# Shaping an antibody around a macro domain's aromatic loop

Let's begin with a phenylalanine. It sits on a loop of our target, a macro domain-containing protein from Eubacteriales, between a tyrosine and a histidine, and both chains of our antibody Fv close around it.

Target: MIYKYEECDLFCVPSSYYLVQCISADFAMGAGIAVQFNKHFNVRENLKRRYGNVIAEWDGSWTKGFCVQDGRVFNLVTKRNYFHKPTEETMRNALFDLREQAKEQRIKMLAMPKIGAGLDKMPWKVVLSIIIEVFNDEDITILVCDNSHERELREKVRDFAEESAEKTEPCKRSFNR

Starting antibody: VH: EVQLVESGGGLIQPGGSLRLSCAASGLTVSSYPMSWVRQAPGKGLEWVSVIIIFGDTNYADSVKGRFTISRDNSKNTLYLQMNSLRAEDTAVYYCARSDPSLSSWGQGTLVTVSS VL: DIQMTQSPSSLSASVGDRVTITCQASQDISNYLNWYQQKPGKAPKLLIYDATSLQTGVPSRFSGSGSGTDFTFTISSLQPEDIATYYCQQYDELPFTFGQGTRLEIK

Predicted starting complex, target first:
């Protein structure tokens, strides 16, 4: 495994990267980075159209946690409902399933935010240790994109000014590889 | 500073309709799950409804089909449309940020359903 | 629906006393439990989330413990401003449900 950490916009990484996020089995995707995933890839609507949700799959599995792909986006199903939280076990199982799906498709490059660390409140150090455990022996590049400082600033400006009209084009100065 | 201000409560007869409003400042209602919670006089708390940022809604069984949660993002306001009101709907109604703990609350508006 | 049962329904205690309130869920809710304080004439205030986590700005005399079906809320040294009704609330599944409340008075 090649591990990379960058202060970058996940949605500006080269198109050779497949993207990763965490979601709930109910497909509510109620906050956080899921808004941007849906804006760029229509992930929520695509998954809802194909499956409705995956609650039955969650409830019926002996091991909780799995991965559902929508095109370039791998969606780690780490919790049942949007108001729940993942565990180390569900995160590990979802990442393992991602690994197997990526390996079958010969995918060599994954990019992700600091999954589990935001609204799910998992310590990033713990999540990173699970990523290393799952992918250590794999021929794959894992890029972690951290834009939390910029995102926090934009949320404060939006709350005061409700300003979103300045975004006319996607990414202008990031990884165009 | 977050402020949630409910309005639109009052006295209504059974079978009537009423729309509650929750005006927000210091937060954007479209950016968080938002809930209505009610409390009958001298009684405990009852969750009523939630709307999530993509617009999906859920309701307590006691109000399903009669109440509709909605929002107007241009006014930064949450609504509860209450139809076919019954005496058991008499309560103080609170709006709250619901992600998932009810972390910010309004002060409530009283709805009284009586003949 | 998940039923939440609080005990006691009311209690009186003196300033400085340790106060304990219990909450029992009708099924395993893991740690998906909150505690709220409601002072007379006011909206509820979140004190504890995820069964044990103290909300920002809440005094350290408040604590929560438990998981599964049995939960405990504790005030280590009761203060005069703690006169309130206290509620537990589960969020393991919809509809979210509250306990019936515990009214706390200062003797």

Binder residues are marked HC for heavy chain or LC for light chain and numbered sequentially along each chain, while unmarked residues belong to the target. Every structure here is predicted, and every verdict on binding comes from a computed assessment of the interface rather than a measurement.

Our phenylalanine is F83. LC covers it and its neighbors H84 and K85, while CDR-H2 spans Y82, the loop from A28 to A31, and helical residues including V35 and R44. We compare each variant with the parent sequence, the best design up to that point.

## LC L94K

We start in CDR-L3, where LC L94 rests against F83, and put in lysine. The substitution is predicted to be harmless, with no real gain, so the parent sequence stays. Lysine packs against Y82 as well as F83, and HC Y32 picks up L119. Its long hydrocarbon stem can probably stand in for leucine.

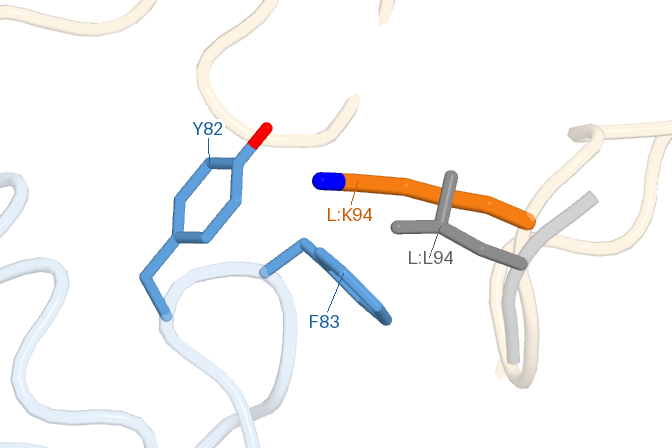
LC L94K beside target Y82 and F83, with the old side chain gray, the new one orange and the target blue. Only one of the repeated predictions is pictured each time, with dashes for its possible hydrogen bonds; only those that persist from model to model count as bonds in the text.

## HC V50M, HC D56G and LC D92Q

In CDR-H2, HC V50 grazes Y82 and HC D56 forms salt bridges with R44 and K48. In CDR-L3, the backbone of LC D92 hydrogen-bonds to H84. Replacing all three is predicted to be very harmful, and we discard the variant. No reliable binding arrangement emerges. Glycine cannot make those salt bridges, which may matter, but we cannot separate the substitutions.

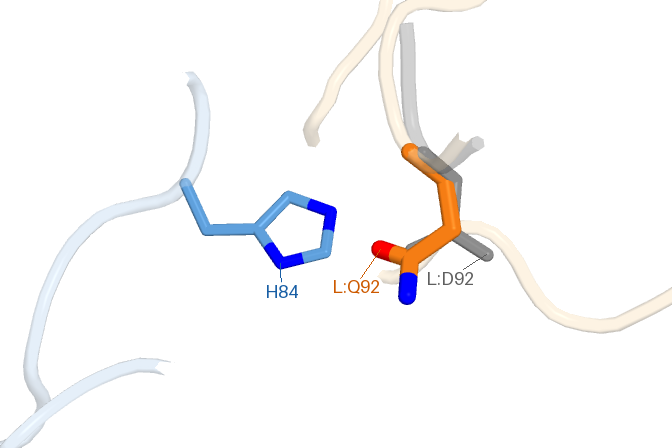
LC D92Q near target H84, overlaid on the parent's pose.

## LC D50E

In CDR-L2, LC D50 lies against K85 and pairs with its charge. What happens if we lengthen the acid? The predicted effect is neutral, and we keep aspartate. Glutamate preserves both packing and salt bridge, presumably because the flexible lysine accommodates either length.

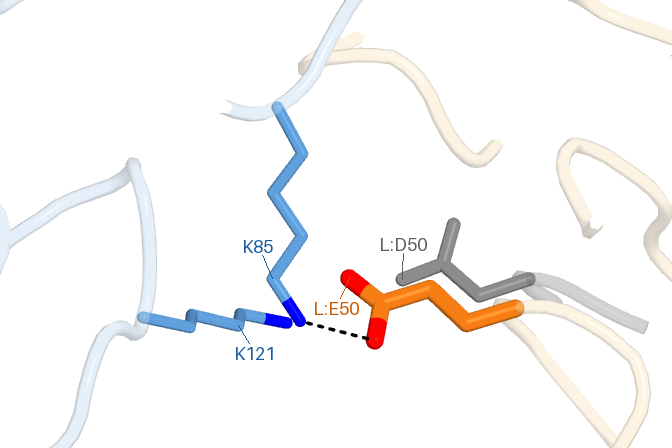
LC D50E with target K85 and K121.

## HC D99Y

HC D99, in CDR-H3, has no consistent partner on the target. Tyrosine here is predicted to be helpful, and it enters the parent sequence. It packs against Y82, F83 and L119 and hydrogen-bonds to K79 and D120, although HC P100 gives up its packing on F83. A large ring with a polar tip seems to fill space the short acid leaves unused.

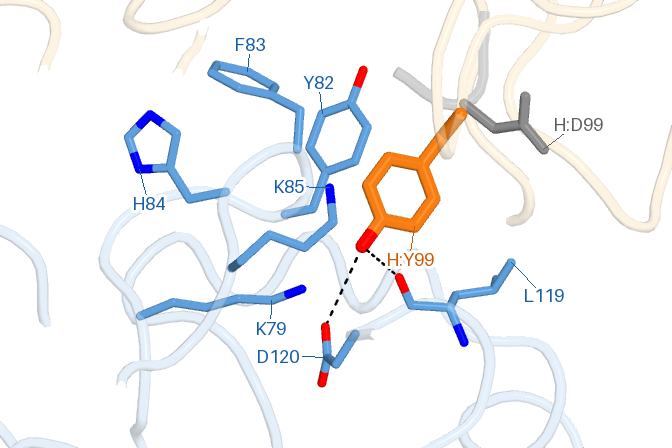
HC D99Y among target K79, Y82, F83, L119 and D120.

## LC Y49K, LC Y91I and LC D92Q

Framework residue LC Y49 brushes K121, LC Y91 in CDR-L3 leans on F83, and LC D92 offers its backbone to H84. The predicted effect of changing them together is strongly negative, so none is kept. The model cannot place the antibody convincingly. Losing a ring beside F83 is one possible cause, and setting a lysine near K121 is another.

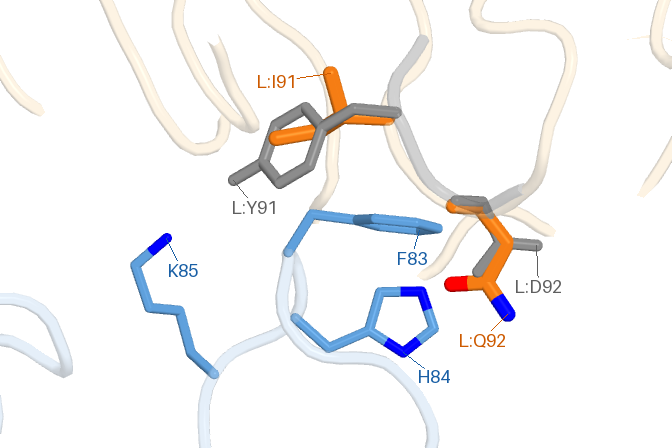
LC Y91I and LC D92Q near target F83, H84 and K85, overlaid on the parent's pose.

## LC F96M

LC F96 is another CDR-L3 ring against F83. Methionine, also hydrophobic, is predicted to be very harmful, and phenylalanine stays. The new side chain makes no lasting contact and the antibody shifts. LC D92 now engages R80, while HC I53 loses V35 and HC Y99 loses its bond to D120. This suggests that the rigid ring helps position the whole interface.

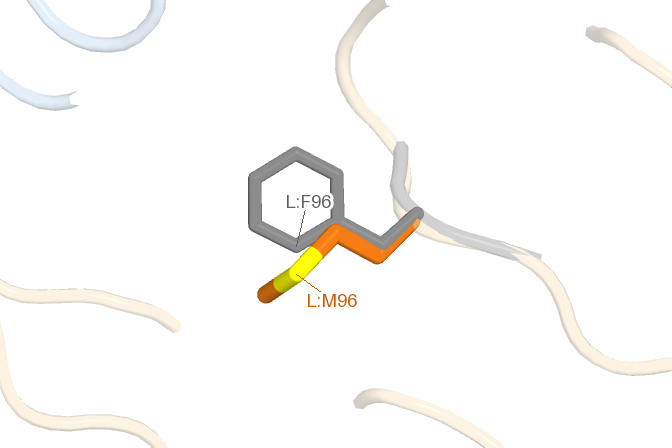
LC F96M, with the parent overlaid on the variant's pose and no target residue close enough to draw.

## HC F54L, HC D56F and HC Y99V

In CDR-H2, HC F54 nestles among M29, A34, V35, N38 and R44, and HC D56 pairs with R44 and K48. HC Y99 bridges the aromatic loop and L119. For this trio of substitutions the predicted effect is severely negative, and we move on without them. No credible complex forms in the model. Removing two well-packed rings and an acid probably costs too much, though each one's share is unknown.

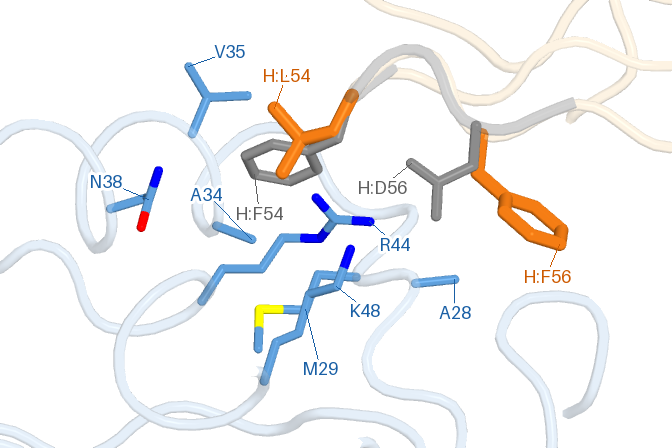
HC F54L and HC D56F near target M29, V35, N38, R44 and K48, overlaid on the parent's pose.

## HC I53L

HC I53, in CDR-H2, currently packs against G30 and V35. Its isomer leucine is predicted to be harmful, leaving the parent sequence in place. Leucine touches the same residues, so the contacts do not explain the loss.

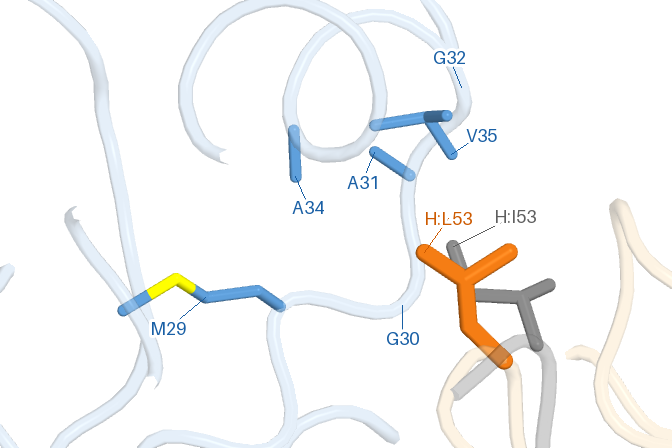
HC I53L beside the target's M29 to G32 loop, A34 and V35.

## HC P33Y, LC Y32L and LC Y49Q

HC P33 in CDR-H1 sits against Y82, LC Y32 in CDR-L1 against H84, and LC Y49 just reaches K121. This combination is predicted to be highly harmful and is dropped. Its placement on the target is uncertain. Tyrosine may be too bulky for the proline's space, but either LC substitution could contribute.

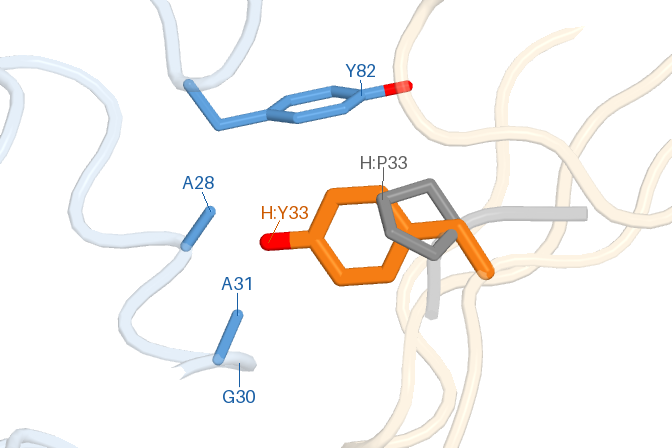
HC P33Y with target A28, G30, A31 and Y82.

## LC Y32H

Now we change LC Y32 alone, swapping the ring that meets H84 for a smaller one. Histidine is predicted to be harmless but no better, so tyrosine remains. Packing on H84 persists, suggesting that either flat ring serves.

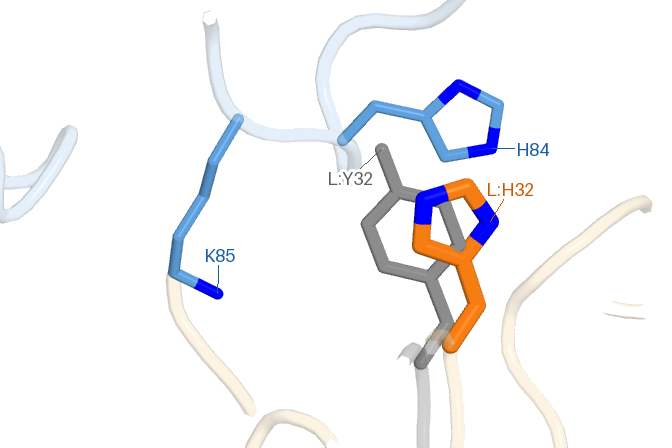
LC Y32H beside target H84 and K85.

## HC F54S, LC Y32M and LC L94M

These positions touch the patch around V35, then H84 and F83, respectively. The predicted effect is sharply negative, and the parent sequence stands. We get no trustworthy pose. Serine would leave much of the space around HC F54 empty, a plausible cause that this variant does not isolate.

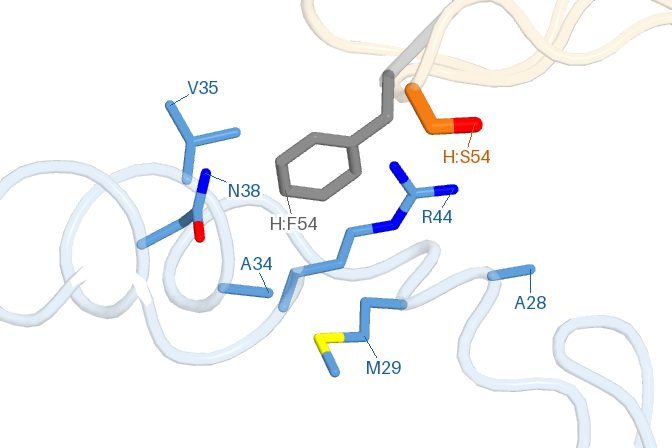
HC F54S near target M29, A34, V35, N38 and R44, overlaid on the parent's pose.

## HC T28K

HC T28, in CDR-H1, hydrogen-bonds to D159 in the starting model but has no steady contact in the current parent. Lysine has a negligible predicted effect and is not adopted. It only skims E155, D159 and E162, so the opposite charges probably meet too loosely to matter.

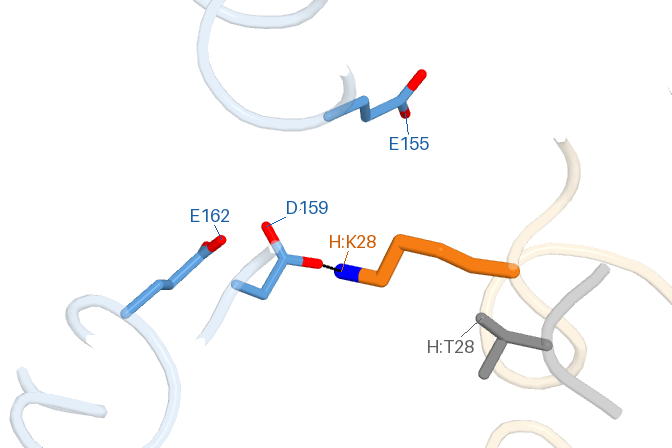
HC T28K near target E155, D159 and E162.

## HC I53Q

We return to HC I53, against G30 and V35, this time with glutamine. The predicted effect is positive, giving us a new parent sequence. Glutamine hydrogen-bonds to the backbone of M29 and A31, makes a main-chain bond with G30, and packs against G30, A31 and V35. HC P33 and HC I52 also gain packing on G30. This glycine-rich loop exposes its backbone, and an amide can likely exploit that in a way neither isoleucine nor leucine can.

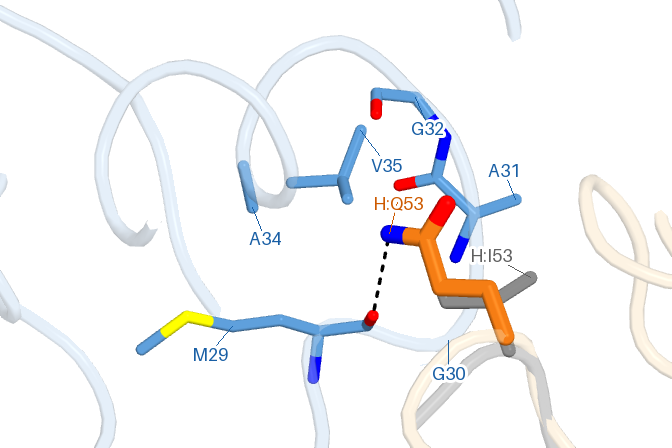
HC I53Q with target M29, G30, A31, G32 and V35.

## HC Y32W, HC P100D and LC D92N

HC Y32 in CDR-H1 lies on L119, HC P100 in CDR-H3 barely reaches K85, and LC D92 bonds to H84 through its backbone. Together these substitutions are predicted to be helpful, and all three join the parent sequence. Tryptophan keeps the L119 contact, asparagine keeps the H84 bond, and aspartate forms a salt bridge with K85. HC Y99 trades its F83 packing and D120 bond for a bond to the backbone of Y82. The new charge pair is an attractive explanation, but it is never tested alone.

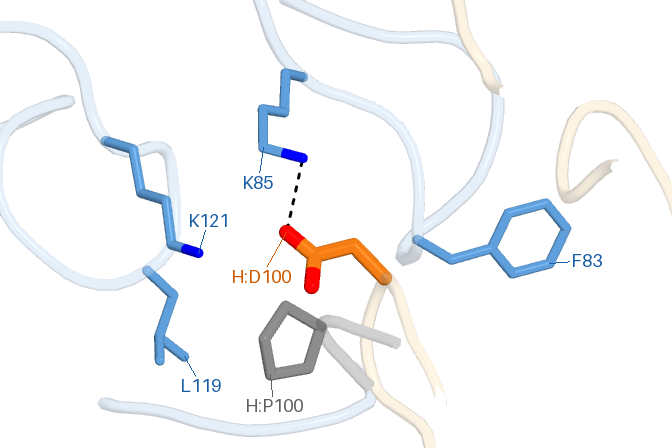
HC P100D with target F83, K85, L119 and K121.

## HC S31N, LC Y49L and LC E93K

These residues have only glancing contacts: HC S31 in CDR-H1 with A31 and G32, LC Y49 with K121, and LC E93 in CDR-L3 with F83. The set is predicted to be harmless, without a clear benefit, and is not carried forward. The contacts stay marginal, which probably explains the tolerance, although LC Y32 gains a hydrogen bond to the backbone of K85.

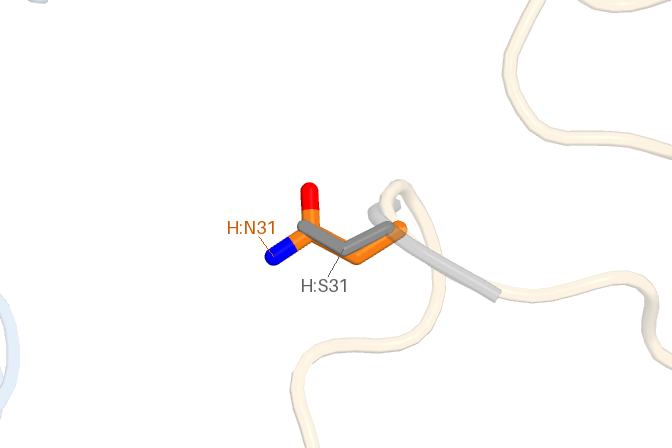
HC S31N, with no target residue near enough to draw.

## What this target wants

Our best design carries HC Y32W, HC I53Q, HC D99Y, HC P100D and LC D92N. Its predicted binding is far better than the start's, and its interface is modelled with confidence.

Final antibody: VH: EVQLVESGGGLIQPGGSLRLSCAASGLTVSSWPMSWVRQAPGKGLEWVSVIIQFGDTNYADSVKGRFTISRDNSKNTLYLQMNSLRAEDTAVYYCARSYDSLSSWGQGTLVTVSS VL: DIQMTQSPSSLSASVGDRVTITCQASQDISNYLNWYQQKPGKAPKLLIYDATSLQTGVPSRFSGSGSGTDFTFTISSLQPEDIATYYCQQYNELPFTFGQGTRLEIK

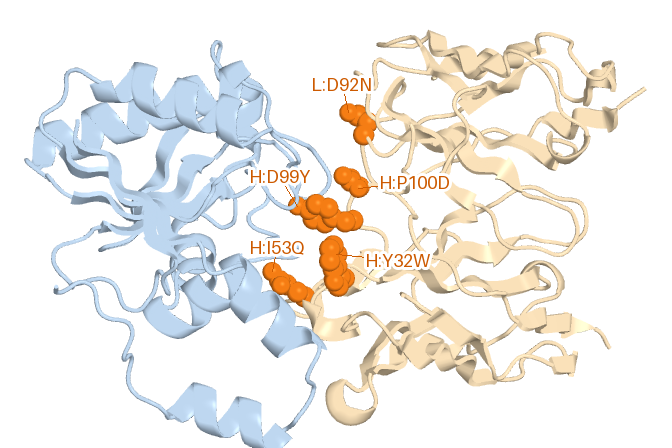
The final complex, with the target pale blue, the binder pale orange and the substituted side chains as orange spheres.

The predictions favor enclosing F83 with rings at LC 91 and LC 96, beside a leucine or lysine stem at LC 94. They favor tyrosine at HC 99, reaching K79, Y82 and L119, and glutamine at HC 53, bonding to the backbone from M29 to G32. Single substitutions give the clearest support for HC Y99, HC Q53 and LC F96.

Around that core, the best model has HC P33 and HC I52 against G30 and Y82, and rings at HC 54 against the V35 patch, HC 32 against L119 and LC 32 against H84. Acids answer the positive charges, with HC D56 facing R44, and HC D100 and LC D50 facing K85.

The predictions argue against methionine at LC 96, leucine at HC 53, and combinations that strip out core rings or salt bridges. Substitutions at the rim, where residues scarcely meet the target, are expected to offer little.